# Side-chain variants of a minibinder against a Mycobacteriaceae ANTAR domain-containing protein

The target was an ANTAR domain-containing protein from Mycobacteriaceae.

Target sequence: MSTATDGYRPSGIPQPDDEARISEAVREIAEQRAFIEQAKGMLMLIYGLDEHAAFDLLRWQSQQHNVKLRLLAEQVVKDISELVKRKPLQNRLDHDKVLLTAHQRVATVARRQRDGQSKTDA

Starting binder sequence: SLEYAFEEVYKLVDRISKYADQGNEKAIELVKLADDLIGYVKRENAKGASEEAGISELEYLYWYLFDWLVDADQ

The predicted pose of the binder on its target:
Amino acid sequence: MSTATDGYRPSGIPQPDDEARISEAVREIAEQRAFIEQAKGMLMLIYGLDEHAAFDLLRWQSQQHNVKLRLLAEQVVKDISELVKRKPLQNRLDHDKVLLTAHQRVATVARRQRDGQSKTDA
Amino acid sequence: SLEYAFEEVYKLVDRISKYADQGNEKAIELVKLADDLIGYVKRENAKGASEEAGISELEYLYWYLFDWLVDADQ
């Protein structure tokens, strides 16, 4: 019959300590998610999925085989990267055009936001 | 949906809570982290934040909890 007399709590939640611990956990999650985001991007391209459907695919595979999502994603990125190295992209010129001109579409959006204009006609 | 994302996380929190009840210190920390992040997502959604942002946060939390459970269940 012990009495827990040391149960007092400080007034309110210590803001800096709690926020520092939450911020560190969020940072750790963000640092470890790189492979998951990379795998999602590859799956979005391959299967034409949006990002949540790509995550659901990884989740389903991870659940079915009881494999960590991080490790599964890392392996997917590795395997797909290796596959692409062995099988040349047949429409690389189309992908090059997308990447090499993307800056033009960013500049158009920035002009619209600054001036309120929709776009410059060709 | 956001509701589906919450439900999936709640399932993992329930499983982790059993380890926390047994005194597992990491499980106790994970339950607290999950409670904090769930609360954050609910508050931001109530303020009009997009459901897409909330789903993404819950997906990261799901992955973090699930990977721990893979180890703990061994």

The structures and binding outcomes described here are all predictions, with no experimental measurement behind them.

## The end of helix 3 and the target loop

In the first round, the binder's D67→E variant was predicted to bind far worse than the starting design. Binder D67, in helix 3, had rested against target K68 and L69 and hydrogen-bonded to the backbone of L69 and R70. With glutamate, no reliable binding arrangement emerged. Since the charge was unchanged, the backbone bonds probably depended on the shorter reach of aspartate.

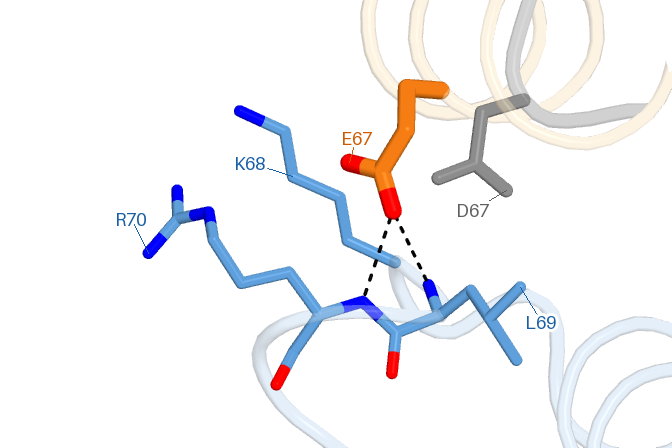
Binder D67→E beside target K68, L69 and R70, with the old side chain in gray, the new one in orange and target residues in blue. Only one of the repeated predictions is pictured each time, with dashes for its possible hydrogen bonds; the description keeps to bonds found in a majority of the models.

Computed scoring placed V70→E far below the running best, still the starting design. Binder V70, a helical turn further along, had lain against target loop residues N66 and K68, whereas the variant could not be positioned with confidence. Despite the nearby lysine, a flexible acid appeared to be a poor substitute for a compact nonpolar group.

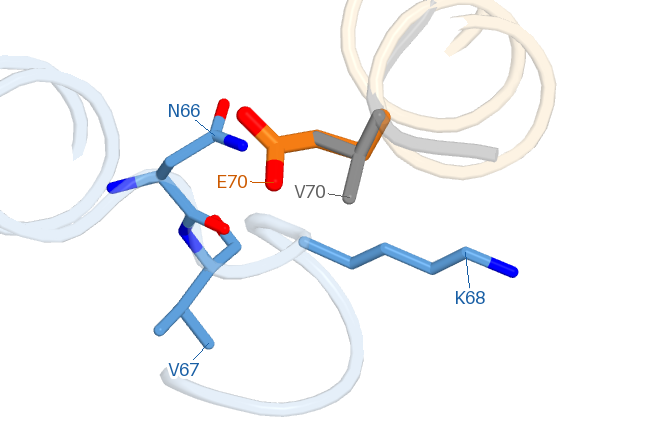
Binder V70→E, laid onto the earlier design's pose, with target N66, V67 and K68.

With F66→Y, the modelled interaction was essentially undisturbed. The ring still met target S62 and Q63, and its new hydroxyl bonded to the backbone of S62, while binder V70 lost contact with target N66. The gain and the loss may have offset each other, and phenylalanine was retained.

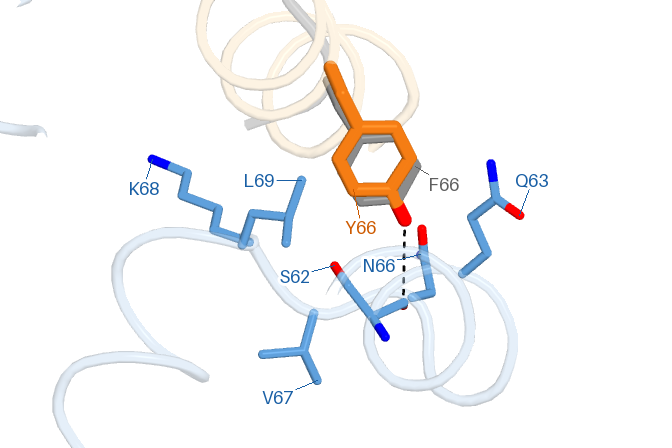
Binder F66→Y with target S62, Q63 and N66 through L69.

## Helix 2 and target I22

There was reason to expect that D36→Y made binding much stronger. Both residues, in binder helix 2, contacted target I22, but an aromatic ring offers isoleucine a broad nonpolar face, whereas a carboxylate is costly to shield from water. This better match probably accounted for the gain, which came with a new contact between binder Y64 and target A25. The variant became the running best.

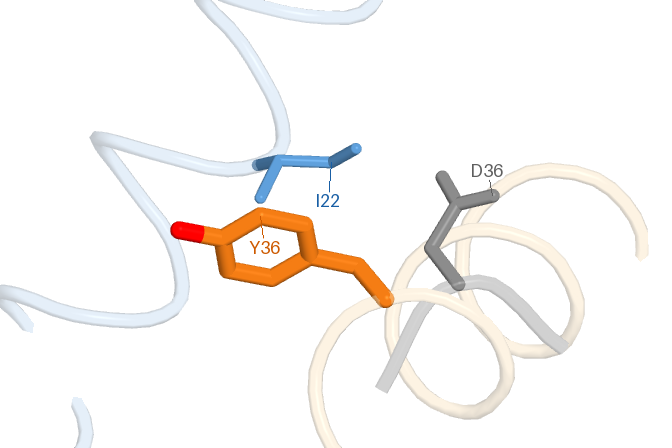
Binder D36→Y beside target I22.

## The loop-facing residues and helix 1

Once the binder acquired D71→L, the complex was predicted to be far less stable. Binder D71, late in helix 3, had formed a salt bridge with target K68, which leucine only grazed. Binder I55 and Y62 also lost their respective contacts with target H52 and L69. Neither a new salt bridge from binder E57 to target R33 nor the separation of binder E59 from the like-charged target D56 appeared to compensate, and aspartate was kept.

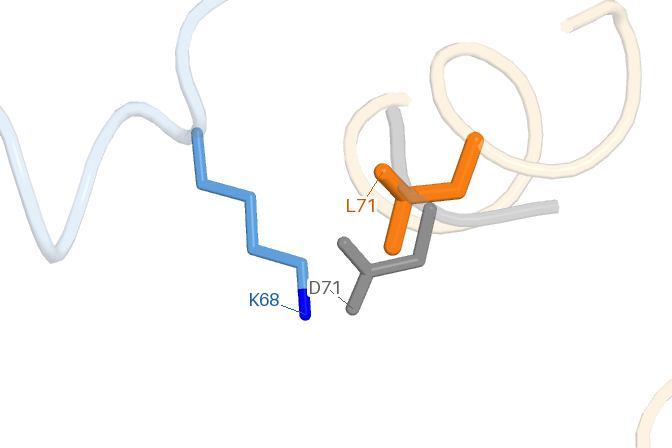
Binder D71→L beside target K68.

For the F66→Y variant, now built on the design carrying Y36, predicted binding was far worse. Where phenylalanine had leaned on target S62 and Q63, tyrosine scarcely reached Q63, and the binder shifted. Binder S56 and E57 gained polar contacts with target R33, and binder Y60 met target I36, but target H52 lost its hydrogen bond to binder E52 and its contact with binder I55. A mutation tolerated in one background was thus costly in another, and it was not kept.

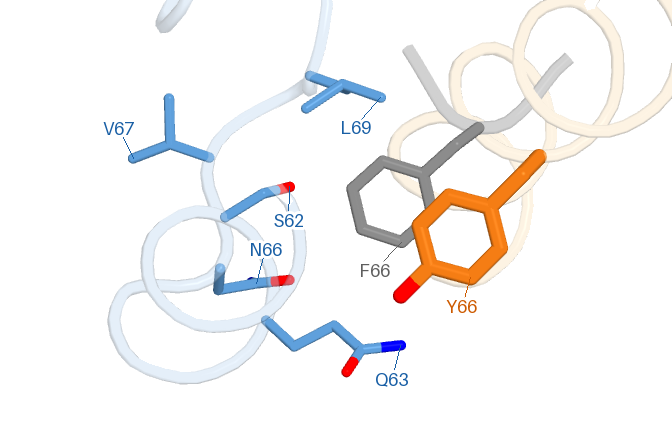
Binder F66→Y in the Y36 background, with target S62, Q63, N66, V67 and L69.

The calculation ranked Y10→N below the running best. Neither residue at this helix 1 position touched the target consistently, so the contacts did not explain the decline. Asparagine is a weak helix former and may have made the binder's own fold less secure. Tyrosine remained in place.

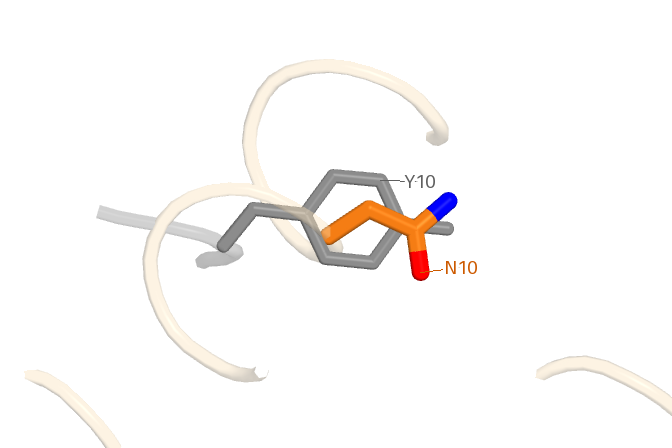
Binder Y10→N, with no target residue close enough to be drawn.

Due to V70→H, the modelled interaction was severely undermined. Histidine preserved valine's contacts with target N66 and K68, reached V67 as well and hydrogen-bonded to the backbone of N66. At the other end of the helix, however, binder E52 lost its hydrogen bond to target H52, along with its proximity to the like-charged target E51. The bulkier ring may have altered how the whole helix was seated, and valine was retained.

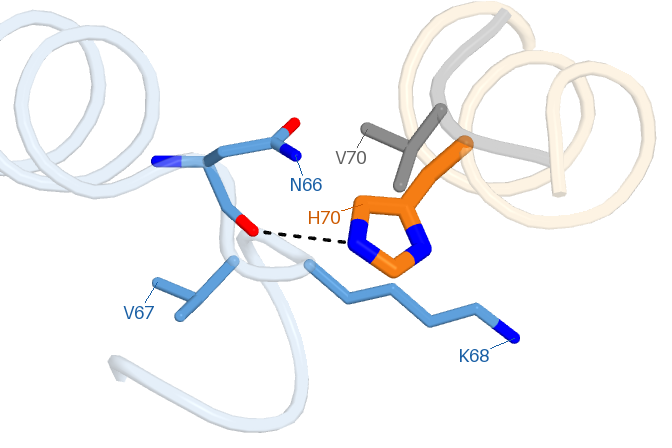
Binder V70→H with target N66, V67 and K68.

## The aromatic middle of helix 3

The mutation Y64→H was expected to weaken binding. Binder Y64 had covered target A25 and I29 while hydrogen-bonding to E28, and histidine kept only the contact with I29. The smaller, more polar ring was probably unable to span this stretch of target helix, and the running best stayed as it was.

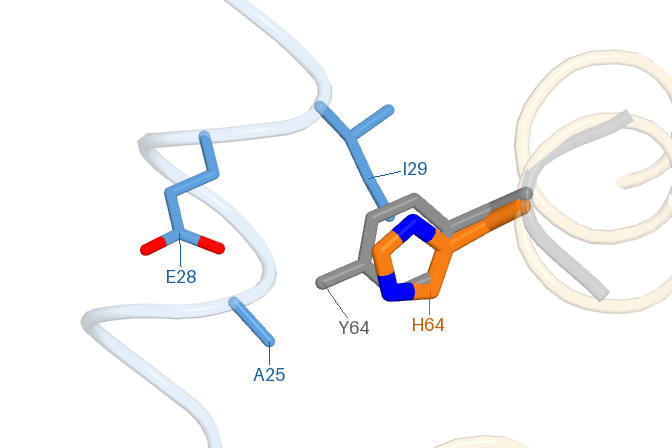
Binder Y64→H with target A25, E28 and I29.

With Y62→W in the binder, the complex was computed to be more stable. Tyrosine had sat against target F55, R59 and L69 and hydrogen-bonded to Q63. Tryptophan kept the same neighbours but exchanged that bond for packing against Q63. Elsewhere, binder W63 gained contact with target F55, and binder D67 ceased to pack against target L69. The broader indole ring plausibly covered this surface more fully, and the variant became the running best, carrying both Y36 and W62.

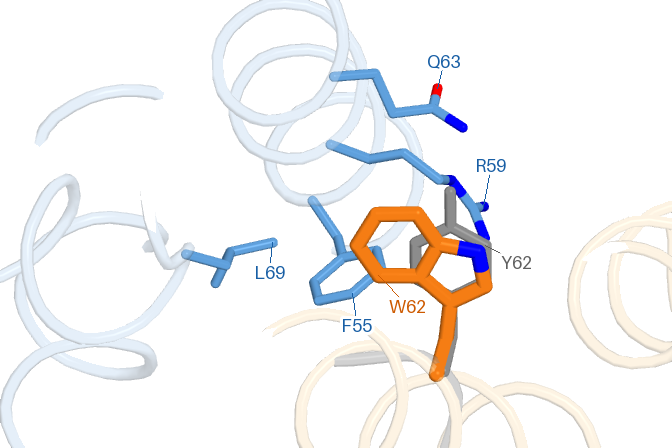
Binder Y62→W with target F55, R59, Q63 and L69.

## The target helix bearing H52 and R59

For the I55→H variant, the interface was predicted to bind about as well as before. Binder I55, early in helix 3, had rested on target H52, and histidine did likewise. Replacing a branched hydrocarbon with a polar ring brought no new interaction, and the mutation was not carried forward.

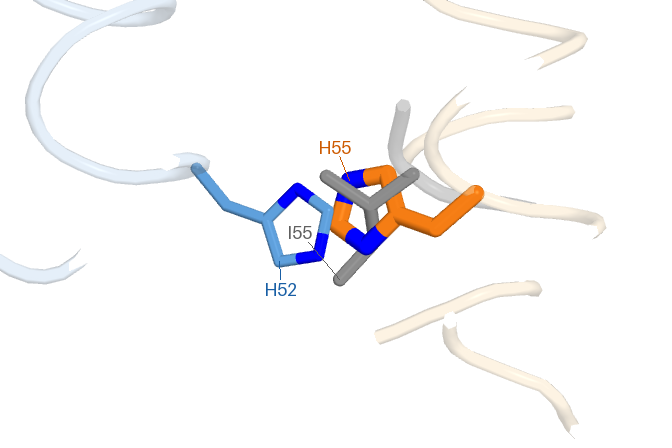
Binder I55→H beside target H52.

In the next round, computed scoring put I55→A roughly level with the running best. Alanine made only a glancing contact with target H52, so most of isoleucine's packing had been removed without evident cost. This suggested that the contact contributed little, although isoleucine stayed in the design.

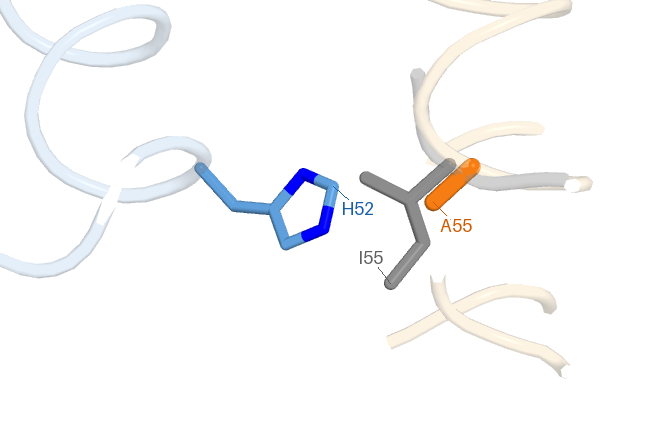
Binder I55→A beside target H52.

Owing to W62→Q, the predicted interaction was weakened. Glutamine still touched target F55 but gave up tryptophan's contacts with R59, Q63 and L69. Target R59 instead gained a hydrogen bond with binder Y4 and a salt bridge with binder E8, while binder E59 came close to the like-charged target E51. The new polar pairings apparently could not replace a large aromatic surface, and tryptophan was kept.

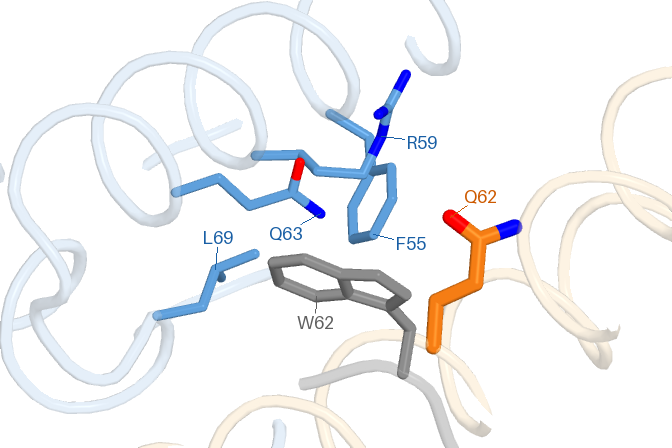
Binder W62→Q with target F55, R59, Q63 and L69.

There was reason to expect that E8→D left binding neither stronger nor weaker. In the running best, binder E8 in helix 1 lay against target R59, and aspartate maintained that contact while adding a salt bridge. Such pairs often yield little at a protein surface, where water competes for both charges, which may have been the case here. The mutation was not adopted.

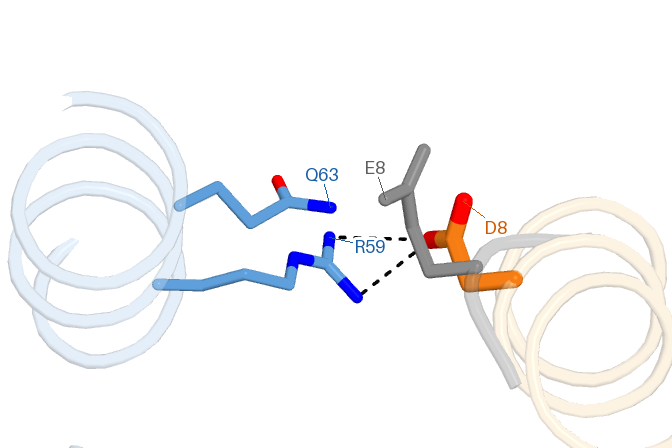
Binder E8→D with target R59 and Q63.

## The flanks of helix 3 and the surface of helix 1

When the binder took on Y64→W, the modelled complex was about as stable as before. Tryptophan lost tyrosine's contact with target A25 and its hydrogen bond to E28, lying instead across E28, I29 and Q32. The salt bridge between binder E29 and target R21 also disappeared, as did the contact of binder W63 with target F55. The wider ring may have made up for these losses in a way that histidine could not for its own. Tyrosine was retained.

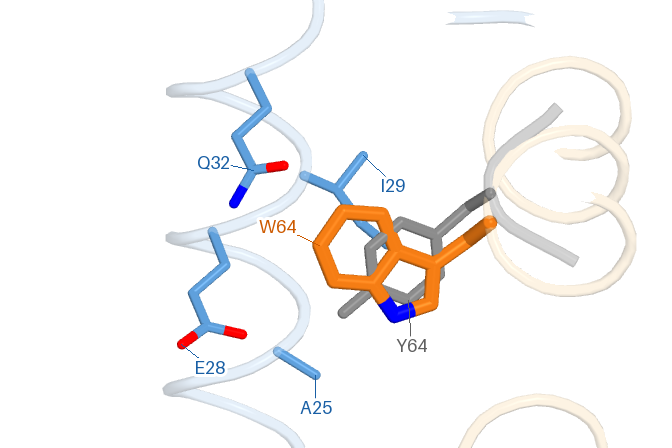
Binder Y64→W with target A25, E28, I29 and Q32.

The R15→K variant was predicted to bind much as the running best did. Neither side chain at this helix 1 position made a lasting contact with the target, and the positive charge was conserved. New contacts of binder Y36 with target P14 and of binder Y64 with target E28 made no evident difference, and arginine stayed.

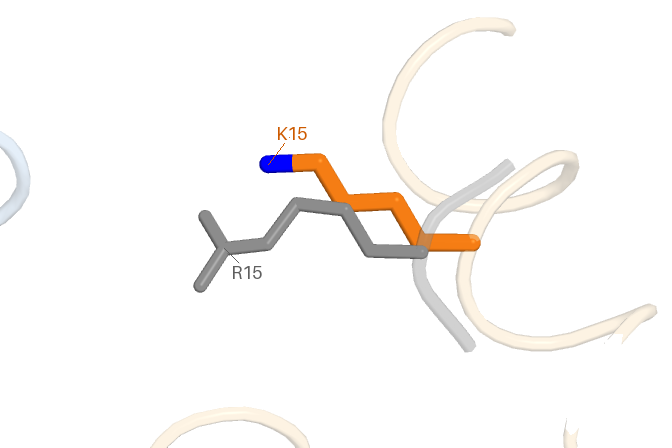
Binder R15→K, with no target residue near enough to be shown.

Computed scoring placed F66→L far below the running best. Phenylalanine had packed against target S62 and Q63, whereas leucine merely brushed S62. Nonpolar character alone therefore seemed insufficient, and the site probably required the reach and flat face of a ring. The mutation was discarded.

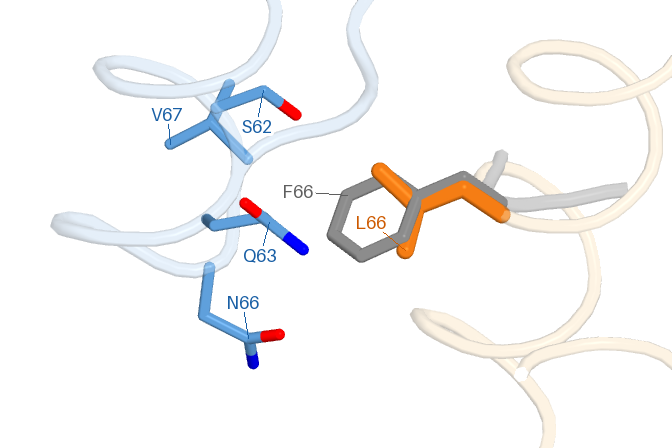
Binder F66→L with target S62, Q63, N66 and V67.

After I55→L, the modelled interaction was largely undisturbed. Leucine, which differs from isoleucine only in its branching, made the same contact with target H52. The site seemed indifferent to this change of shape, and the running best was unchanged.

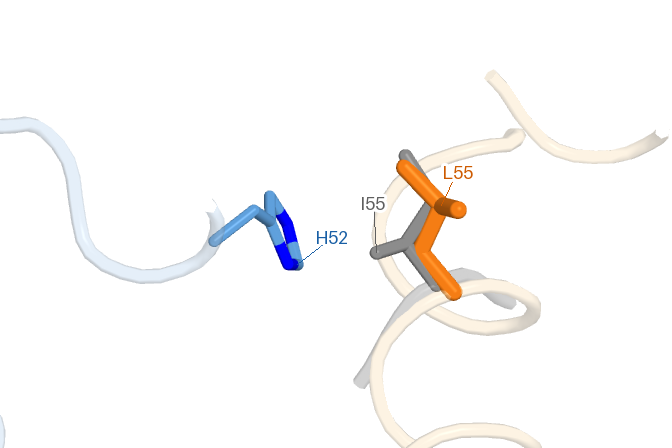
Binder I55→L beside target H52.

The mutation I55→T was expected to leave binding about the same. Threonine, although smaller and more polar than isoleucine, still rested against target H52, and it was not adopted. Together with histidine, alanine and leucine, it suggested that neither size nor polarity mattered much at binder position 55.

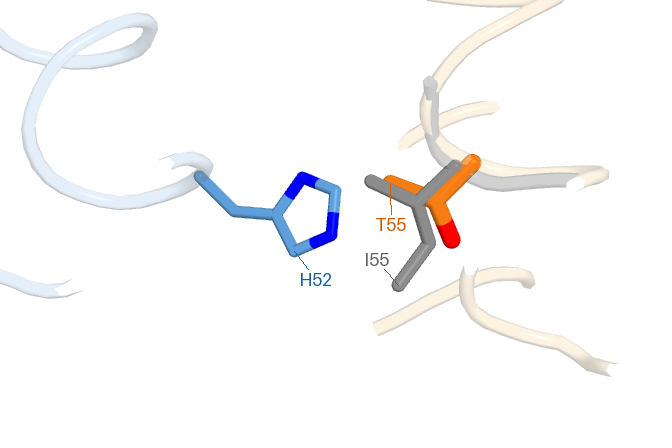
Binder I55→T beside target H52.

## The interface as a whole

The best design overall was D36→Y/Y62→W, which was predicted to bind far better than the starting design and had a confidently modelled interface.

Final binder sequence: SLEYAFEEVYKLVDRISKYADQGNEKAIELVKLADYLIGYVKRENAKGASEEAGISELEYLWWYLFDWLVDADQ

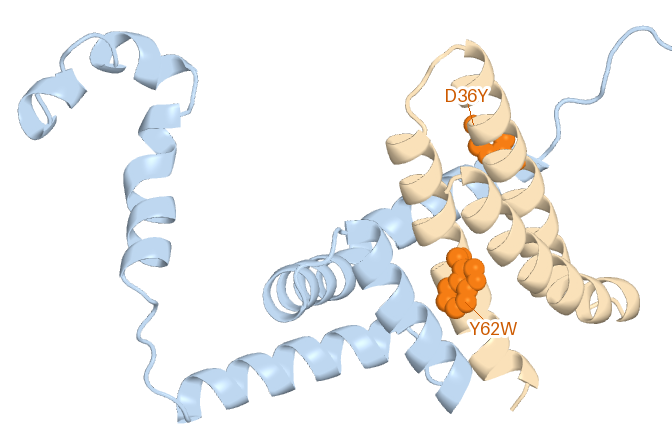
The whole final complex, with the target in pale blue, the binder in pale orange and the side chains changed by D36→Y/Y62→W as orange spheres.

The predictions favored a binder that presented aromatic side chains to the target's helices. At binder position 62, facing target F55, R59, Q63 and L69, tryptophan ranked above both tyrosine and glutamine. Binder position 36 did much better with tyrosine than with aspartate against target I22, and position 64 accepted tyrosine or tryptophan but fared worse with histidine. Phenylalanine was the dependable choice at binder position 66, since leucine was strongly disfavored and tyrosine was tolerated only in the starting background. Binder E59, Y60 and W63 also lay in the interface, but they were never varied, so their preferences remained untested.

Around the target loop, the predictions favored short side chains: aspartate at binder position 67 for the backbone of target L69 and R70, valine at 70 against target N66 and K68, and aspartate at 71 to pair with target K68. The changes to avoid were lengthening the acid at 67, placing a larger polar residue at 70 and replacing the charge at 71 with a hydrocarbon. Binder positions 8, 15 and 55 tolerated the mutations tried, whereas binder Y10 was better preserved even though it had no steady contact with the target.